The target is a GNAT-family acetyltransferase from Eubacteriales.

Target sequence: MRFADVGEENLSAAGYVHSESWKESHKGFCSAEFVARHTPQAQTEYLRREMAAGKRIYMLLDPHPVGIVSVWGGLIENLYVLPREQNRGYGTALLDYAVRHCEGTPTLWILNINQGAYRLYTRKGFQETGNRRQLNAQLSEIELARYGKNKEETQCGV

Starting minibinder: MIEQRLRILELKDNTVIVIVIQRYEDPADDRTYVVEGPKSAEPEILARLRAMGFDGPVERDSQ

Backbone model:
């Protein structure tokens, strides 16, 4: 398997991966009409706007496109694996790659209802920061961070 | 402020959630504003947010 930077030459493949994966992850709580609007073309345009804003998008291939992830500073977003390619270690590979490309402490947000994402990230050393975005009575987003080795500040007086 | 964007979620119960995300150089200054309402009110919600200066890329399709 290999990683590629997403640019115009492979953007439509990234859009397809995003579309299939996003629809699967949201169909349980979003309206069917809203889910259906997340076409490969729509997600291609979304990813183009993300890159224009300065976010970096990476694609995992084995040997075909299987997943994507975005990085902006320390923020990891849009980590998606095609539904039929899940449970083959691709999510772990994408996360490890994204972490290596983060500036500072890697952080991300997950929906409280996404138990699979929670298990993946905590297994990879991410921890809840305590920050949340309450979306409604039942839905929230939870911030996770992967703290690196703390510098031991041997300061006299601190 | 280094980024302001909007996300929209349309739920099964005909509710929309509009989320304004503001990122700053210091994450401690970050702000999130959330407006929930019926799907039919979405254009009004967006117009009011825009009039208050909450504008930017809308992630309706990206999410």
């Amino acid at each position: 398997m290999r990683f590629a930077d997403v640019g115009e030459e492979n953007l439509s493949a990234a859009g397809y991966v995003h579309s299939e994966s996003w629809k699967e992850s949201h169909k349980g709580f979003c309206s069917a009409e809203f889910v259906a609007r997340h076409t490969p073309q729509a997600q291609t345009e979304y990813l183009r706007r993300e890159m224009a804003a300065g976010k970096r998008i990476y694609m995992l291939l084995d040997p075909h496109p299987v997943g994507i992830v975005s990085v902006w500073g320390g923020l990891i977003e849009n980590l998606y694996v095609l539904p039929r390619e899940q449970n083959r270690g691709y999510g772990t590979a994408l996360l490890d790659y994204a972490v290596r490309h983060c500036e500072g402490t890697p952080t991300l947000w997950i929906l409280n209802i996404n138990q699979g994402a929670y298990r993946l990230y905590t297994r990879k050393g991410f921890q809840e920061t305590g920050n949340r975005r309450q979306l409604n009575a039942q839905l929230s987003e939870i911030e996770l961070a992967r703290y690196g080795k703390n510098k031991e500040e041997t300061q006299c007086g601190v | 402020m280094i980024e302001q964007r909007l996300r929209i979620l349309e739920l099964k119960d005909n509710t929309v959630i509009v989320i304004v995300i503001q990122r700053y150089e210091d994450p401690a200054d970050d702000r999130t504003y959330v407006v929930e309402g019926p799907k039919s009110a979405e254009p009004e919600i967006l117009a009011r947010l825009r009039a208050m200066g909450f504008d930017g890329p809308v992630e309706r399709d990206s999410q």

All structures and binding outcomes here are computer predictions, not measurements.

Design 1 introduces E3I and S62Y into the binder. Glu3, on its first strand, pairs with target Lys55 and rests on target Trp72, while Ser62, in its C-terminal loop, lies against target Tyr46. The pair is predicted to boost binding, and this design becomes the parent sequence. Ile3 keeps only the Trp72 contact. Tyr62 packs against target His38 and Gln43 and hydrogen-bonds through the backbone with target Trp22. The larger ring may fill the site better, although neither mutation is tested alone.

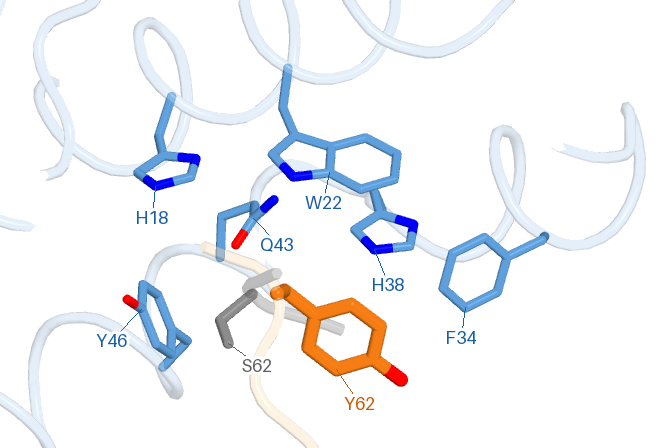
S62Y near target Trp22, His38, Gln43 and Tyr46, with the old side chain gray, the new one orange and target residues blue. Dashes in these pictures mark polar contacts in a single prediction; some don't hold up in repeat predictions, and the text doesn't count them.

Design 2 combines K12L and E59K, both in loops. Lys12 lies along target Gly28 and Phe29 and hydrogen-bonds to the backbone of Lys27 and Phe29; Glu59 forms a salt bridge with target Arg49. Binding is predicted to diminish sharply, and the parent sequence stays. No reliable binding mode emerges. Removing the polar tip of Lys12 or placing a positive charge beside Arg49 could each be responsible.

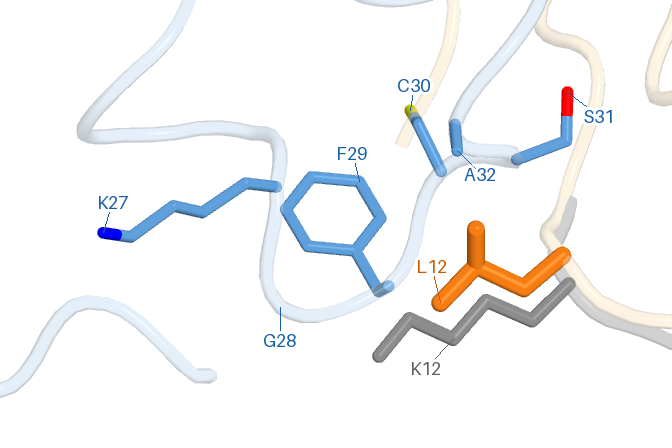
K12L, overlaid on the parent complex, beside target Lys27, Gly28 and Phe29.

Design 3 carries L9V, T32D and K39R. Leu9 touches target Phe34, Thr32 on the third strand hydrogen-bonds to target Arg133, and helical Lys39 pairs with target Glu33. Affinity is expected to fall greatly, so none is kept. Val9 still reaches Phe34 and Asp32 gains a salt bridge with Arg133, but Arg39 leaves Glu33 and sits near target Arg37. That repulsion may contribute, though the contacts hardly explain so large a loss.

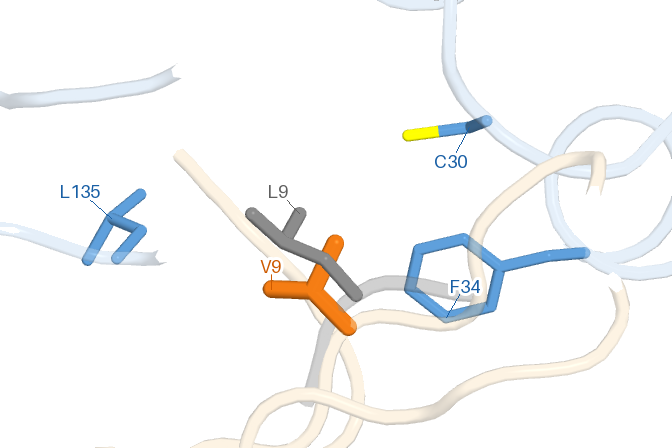
L9V beside target Cys30, Phe34 and Leu135.

Design 4 makes R5H, K12F and E36S. Arg5 pairs with target Glu50 and leans on Trp72, Lys12 follows the target's Lys27–Phe29 loop, and Glu36 touches target Asn136. The set is predicted to diminish binding severely and is discarded. The binder's placement becomes uncertain. A hydrophobic residue at position 12 is again a suspect, as is histidine's weaker ability to pair with Glu50.

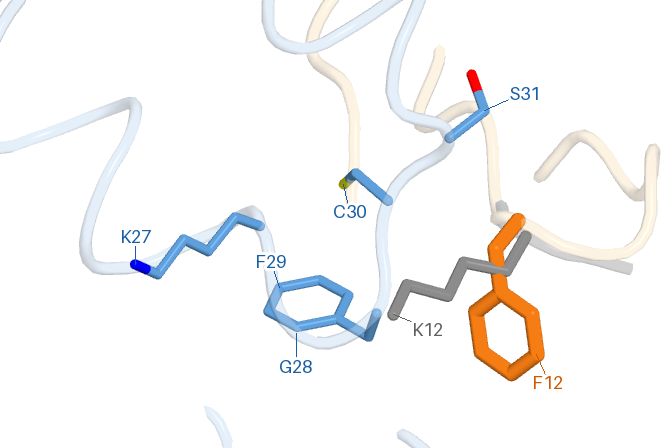
K12F, overlaid on the parent complex, beside target Lys27, Gly28 and Phe29.

In design 5, the mutations are L9F, E10I and R23F. Leu9 and Glu10 both contact target Phe34; Glu10 also pairs with target Arg37 and shares a backbone hydrogen bond with Ser31. Arg23 only grazes target Trp72 and Leu75. A large drop in affinity is expected, leaving the parent sequence unchanged. Without a dependable modelled complex, crowding by either new ring remains a conjecture.

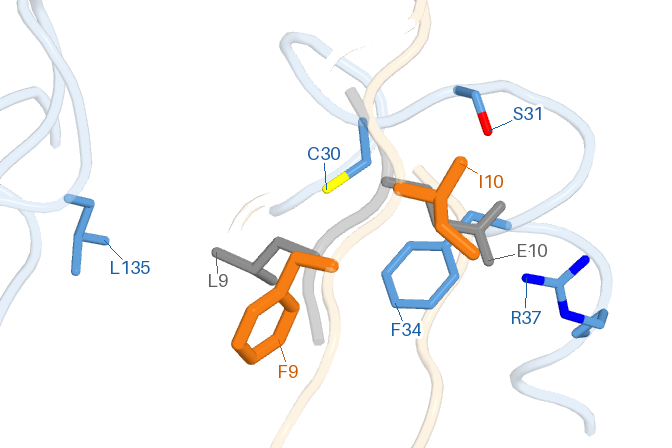
L9F and E10I, overlaid on the parent complex, near target Ser31, Phe34 and Arg37.

Design 6 alters the C-terminal loop with R60T and D61N. Arg60 has no lasting contact, and Asp61 just brushes target Tyr46. These mutations are expected to enhance affinity and enter the parent sequence. Thr60 packs on target Phe34 and hydrogen-bonds with His38 through backbone and side chain. Asn61 settles against target His18, His38 and Tyr46 and hydrogen-bonds to Gln43. Small, neutral polar groups appear to suit this mix of rings and hydrogen-bonding partners.

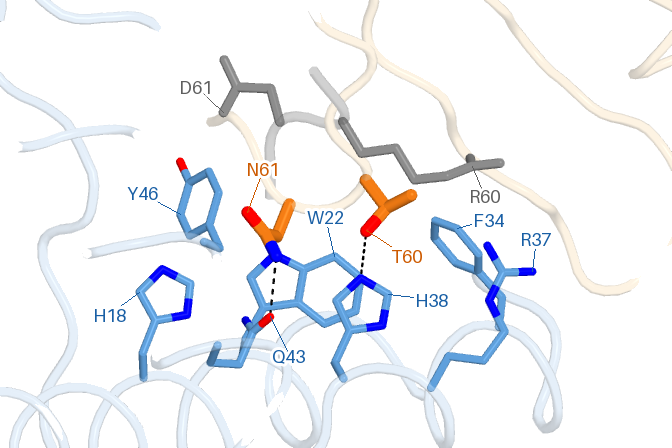
R60T and D61N near target Phe34, His38, Gln43 and Tyr46, with the earlier binder overlaid on the new complex.

Design 7 pairs E10N with K12L. Glu10 contacts target Ser31, Phe34 and Arg37, and Lys12 lies along the target's Lys27–Phe29 loop. The combination is predicted to diminish binding drastically and is dropped. No convincing complex forms, as with the earlier replacements of Lys12. This suggests that the lysine matters, though it is never changed alone.

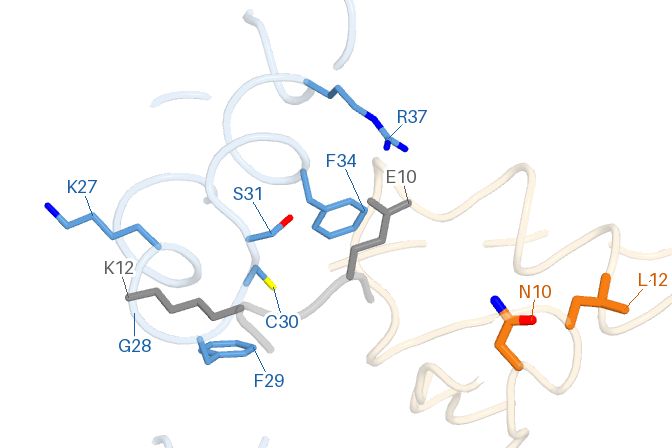
K12L and E10N, overlaid on the parent complex, near target Lys27, Phe29, Ser31 and Arg37.

Design 8 tests E10I and K39V. Glu10 holds its salt bridge to target Arg37, whereas Lys39 now only skims target Glu33. Predicted affinity is essentially unchanged, and the parent sequence is retained. Ile10 loses the salt bridge but preserves the backbone bond to target Ser31 and the packing on Phe34, while Val39 makes no persistent contact. Neither charge seems essential, which shifts suspicion in design 5 toward the phenylalanines.

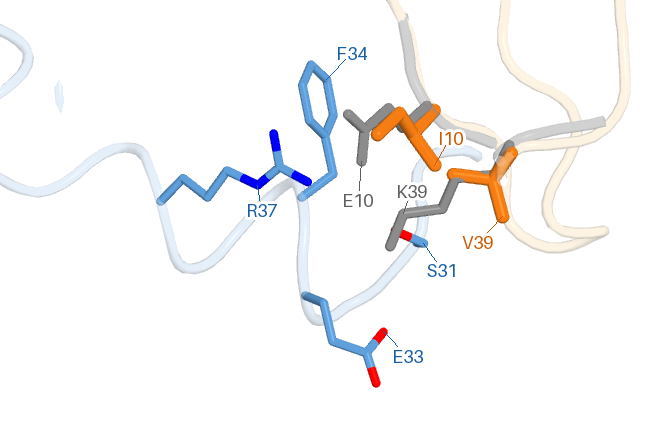
E10I and K39V near target Ser31, Glu33, Phe34 and Arg37.

Design 9 brings E10Y and R23K. Glu10 meets target Ser31, Phe34 and Arg37, and Arg23, on the second strand, rests on target Leu75. Binding is predicted to stay about level, so neither is adopted. Lys23 has no stable partner, and Tyr10 keeps the Ser31 and Phe34 contacts. Position 10 probably tolerates such different side chains because its hydrogen bond uses the main chain.

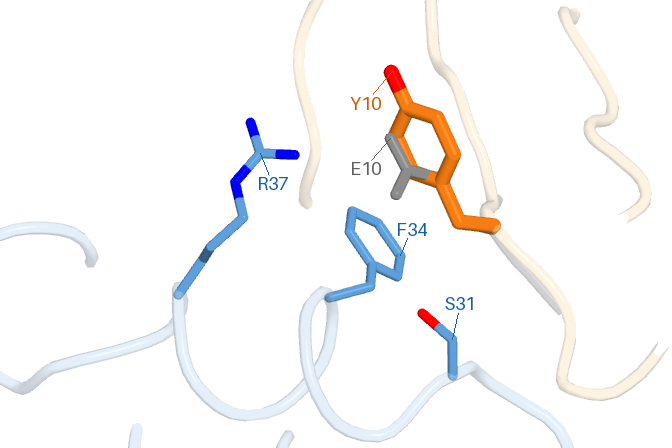
E10Y beside target Ser31, Phe34 and Arg37.

Design 10 reverses an earlier mutation with I3E and adds I19K and I21T on the second strand. The three isoleucines pack on target Trp72, Leu135 and Arg133, respectively. Together the changes are predicted to boost binding, giving a new parent sequence. Lys19 forms a salt bridge with target Glu141, despite lying near the positive Arg133. Thr21 scarcely reaches Arg133, and Glu3 keeps Trp72 but approaches target Glu50. The new charge pair is a plausible, though unisolated, source of the gain.

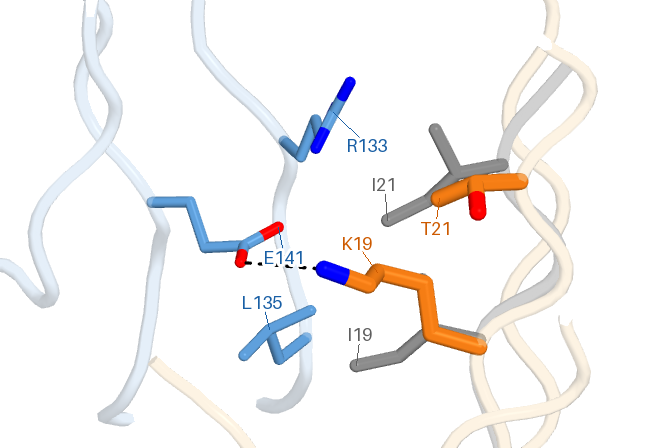
I19K and I21T near target Arg133, Leu135 and Glu141.

Design 11 contains R7A, T32L and E59A. Arg7 sits near the like-charged target Lys55, Thr32 hydrogen-bonds to target Arg133, and Glu59 packs on target Tyr46 while pairing with Arg49. The mutations are expected to reduce affinity and are not carried forward. Both alanines lack regular contacts, and Leu32 touches Arg133 without a hydrogen bond. The lost polar interactions likely outweigh any relief of repulsion.

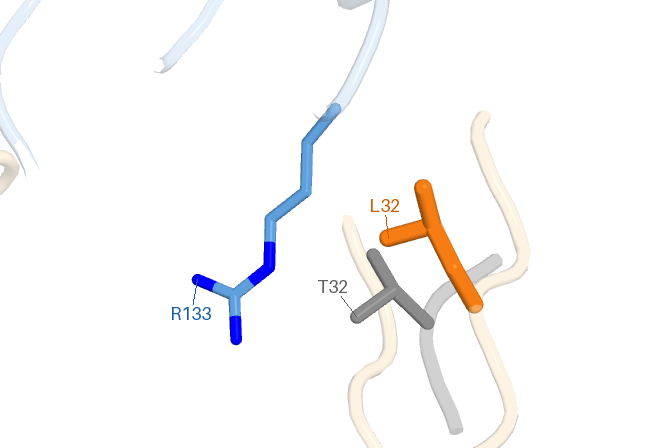
T32L beside target Arg133.

Design 12 combines L11A, E59Q and T60M. Leu11, on the first strand, packs against target Phe29 and Leu139; Glu59 engages target Tyr46 and Arg49; and Thr60 hydrogen-bonds to target His38. Binding is predicted to diminish strongly, and the parent sequence stands. Ala11 and Gln59 make only glancing contacts, and Met60 lies on target Phe34, Arg37 and His38 without hydrogen bonds. Hydrophobic packing and polar pairing are lost together, and either could matter.

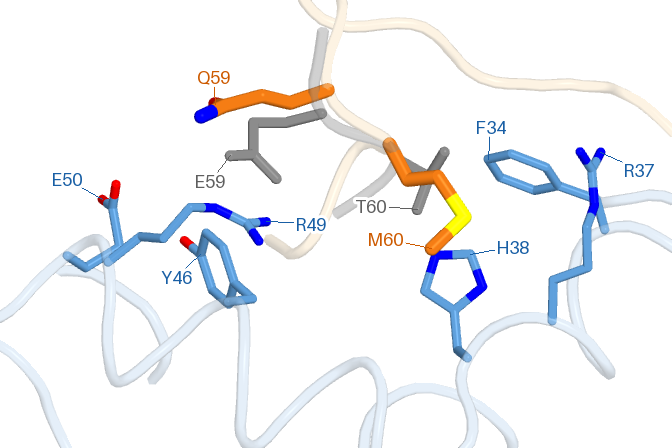
T60M and E59Q near target Phe34, His38, Tyr46 and Arg49.

Design 13 substitutes T60Y and N61M, where Thr60 hydrogen-bonds to target His38 and Asn61 to target Gln43. Lower affinity is expected, so both original residues stay. Tyr60 packs on target Phe34 and hydrogen-bonds to Arg37 instead, while Met61 sits only loosely against the target. Larger side chains apparently cannot replace the close polar fit at His38 and Gln43.

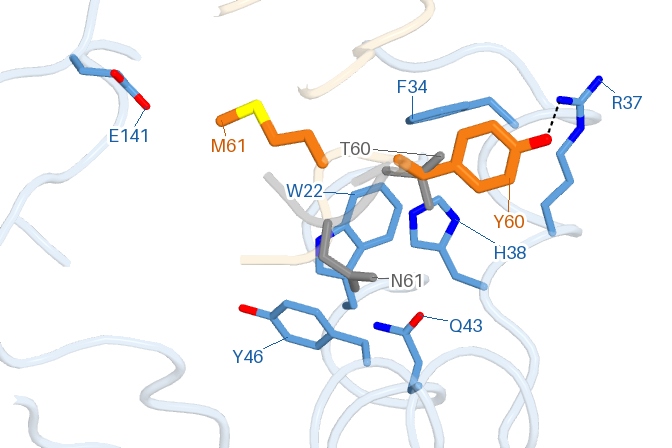
T60Y and N61M near target Phe34, Arg37, His38 and Gln43.

Design 14 makes L11S and V34A. Leu11 rests on target Phe29 and Leu139, and Val34, on the third strand, touches target Leu135. The pair is expected to reduce affinity greatly and is set aside. Ala34 still contacts Leu135, but Ser11 retains little contact. As in design 12, binder Lys12 also loses its bond to the target Lys27 backbone. Leucine's bulk may therefore anchor this end of the strand.

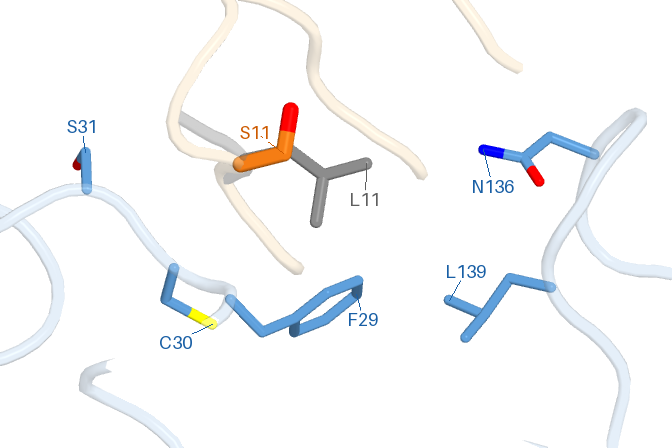
L11S near target Phe29, Cys30 and Leu139.

Design 15 joins I17L with E59Q. Ile17, on the second strand, packs on target Leu135 and Asn136, and Glu59 contacts target Tyr46 and Arg49. This is predicted to diminish binding, and the parent sequence is kept. Leu17 holds the same partners, while Gln59 stays on Tyr46 but trades the salt bridge for a hydrogen bond to target Glu50. The missing charge is the likelier cause, though leucine's different branching may contribute.

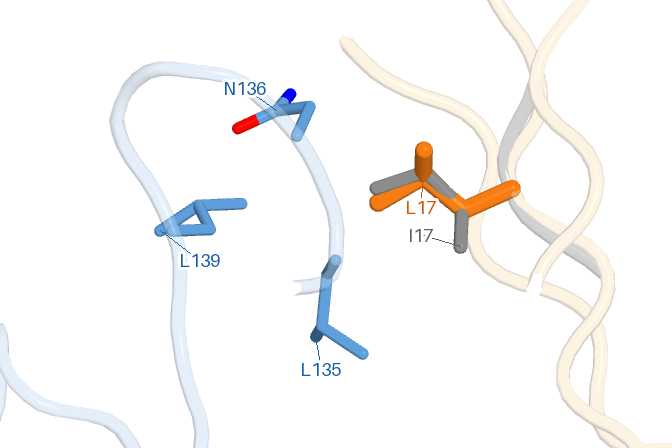
I17L beside target Leu135, Asn136 and Leu139.

Design 16 carries L9F and N61P. Leu9 now lies lightly against target Phe29, Phe34 and their neighbors, while Asn61 hydrogen-bonds to target Gln43 and packs on Tyr46. A steep loss of binding is predicted, and neither mutation is retained. Phe9 adds no firm contact. Pro61 touches target His38 and Gln43 without hydrogen bonding, and binder Thr60 loses its bonds to His38. Proline may distort the loop, although every design altering Leu9 also fares much worse.

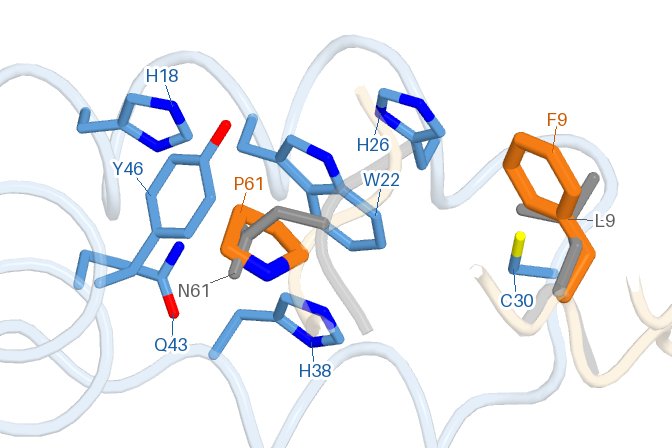
N61P and L9F near target Cys30, His38, Gln43 and Tyr46.

Design 17 introduces I8L and Q63M. Ile8 grazes target Phe34, and terminal Gln63 rests on target Glu77 and hydrogen-bonds to the Asn78 backbone. Affinity is expected to remain similar, so the parent sequence continues. Leu8 packs on Phe34, while Met63 moves to target Trp109, Ile110, Leu111 and Glu141 and forms a backbone hydrogen bond with Tyr80. These gains may be offset as binder Ile2 leaves target Trp72 and binder Leu11 leaves target Phe29.

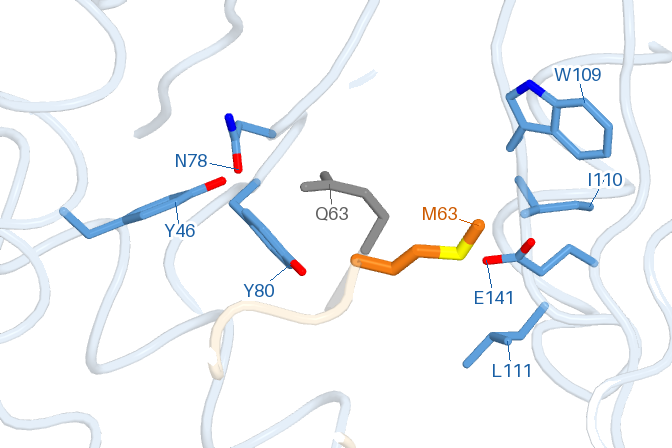
Q63M near target Asn78, Tyr80, Trp109 and Leu111.

Design 18 tests E3M and E59D. Glu3 lies on target Trp72 near Glu50, and Glu59 contacts target Tyr46 and Arg49. The mutations are expected to reduce affinity and are not adopted. Met3 keeps Trp72 and removes a repulsion. Asp59 keeps Tyr46 but loses the salt bridge and sits near the negative Glu50, suggesting that glutamate's length matters as well as its charge.

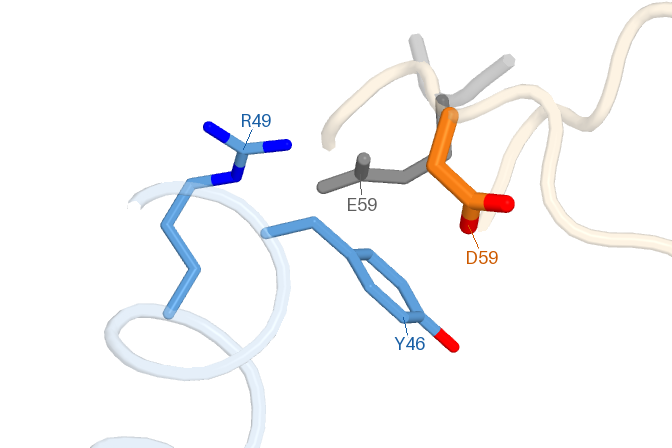
E59D beside target Tyr46 and Arg49.

Design 10 is the best overall. It differs from the start by I19K, I21T, R60T, D61N and S62Y, has a confidently modelled interface and is predicted to bind far better.

Final sequence: MIEQRLRILELKDNTVIVKVTQRYEDPADDRTYVVEGPKSAEPEILARLRAMGFDGPVETNYQ

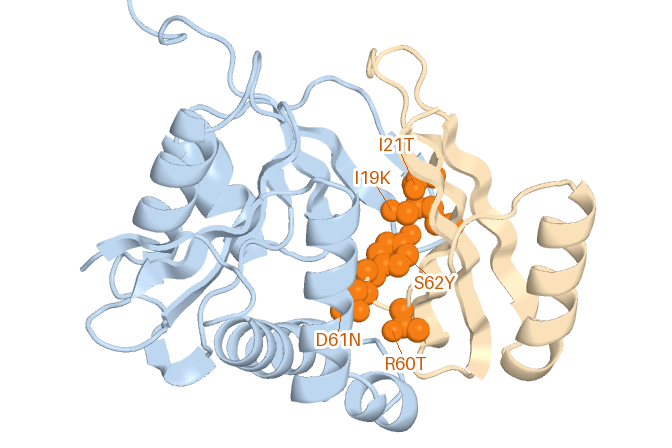
The final complex, with the target pale blue, the binder pale orange and side chains that differ from the start as orange spheres.

Against this target, the predictions favor a binder anchored by both its strands and its C-terminal loop. On the strand side, they favor a sizable hydrophobic residue, Leu11, against target Phe29 and Leu139, followed by Lys12 along the target's Lys27–Cys30 backbone. Binder Ile17 and Val34 cover target Leu135. Binder Arg5 and Lys19 offer positive charges to target Glu50 and Glu141, and Thr32 hydrogen-bonds to target Arg133.

In the loop, the predictions favor Glu59 to reach target Arg49, small neutral polar residues at 60 and 61 for target His38 and Gln43, and tyrosine at 62, which in the final complex packs on target Leu135. Positions 8, 10 and 63 appear more permissive.

The changes to avoid are shrinking Leu11, making position 12 hydrophobic, replacing Leu9 or Glu59, and putting bulky side chains or proline at 60 and 61. Because every design combines mutations, these preferences are inferences, best supported where different replacements give the same predicted result.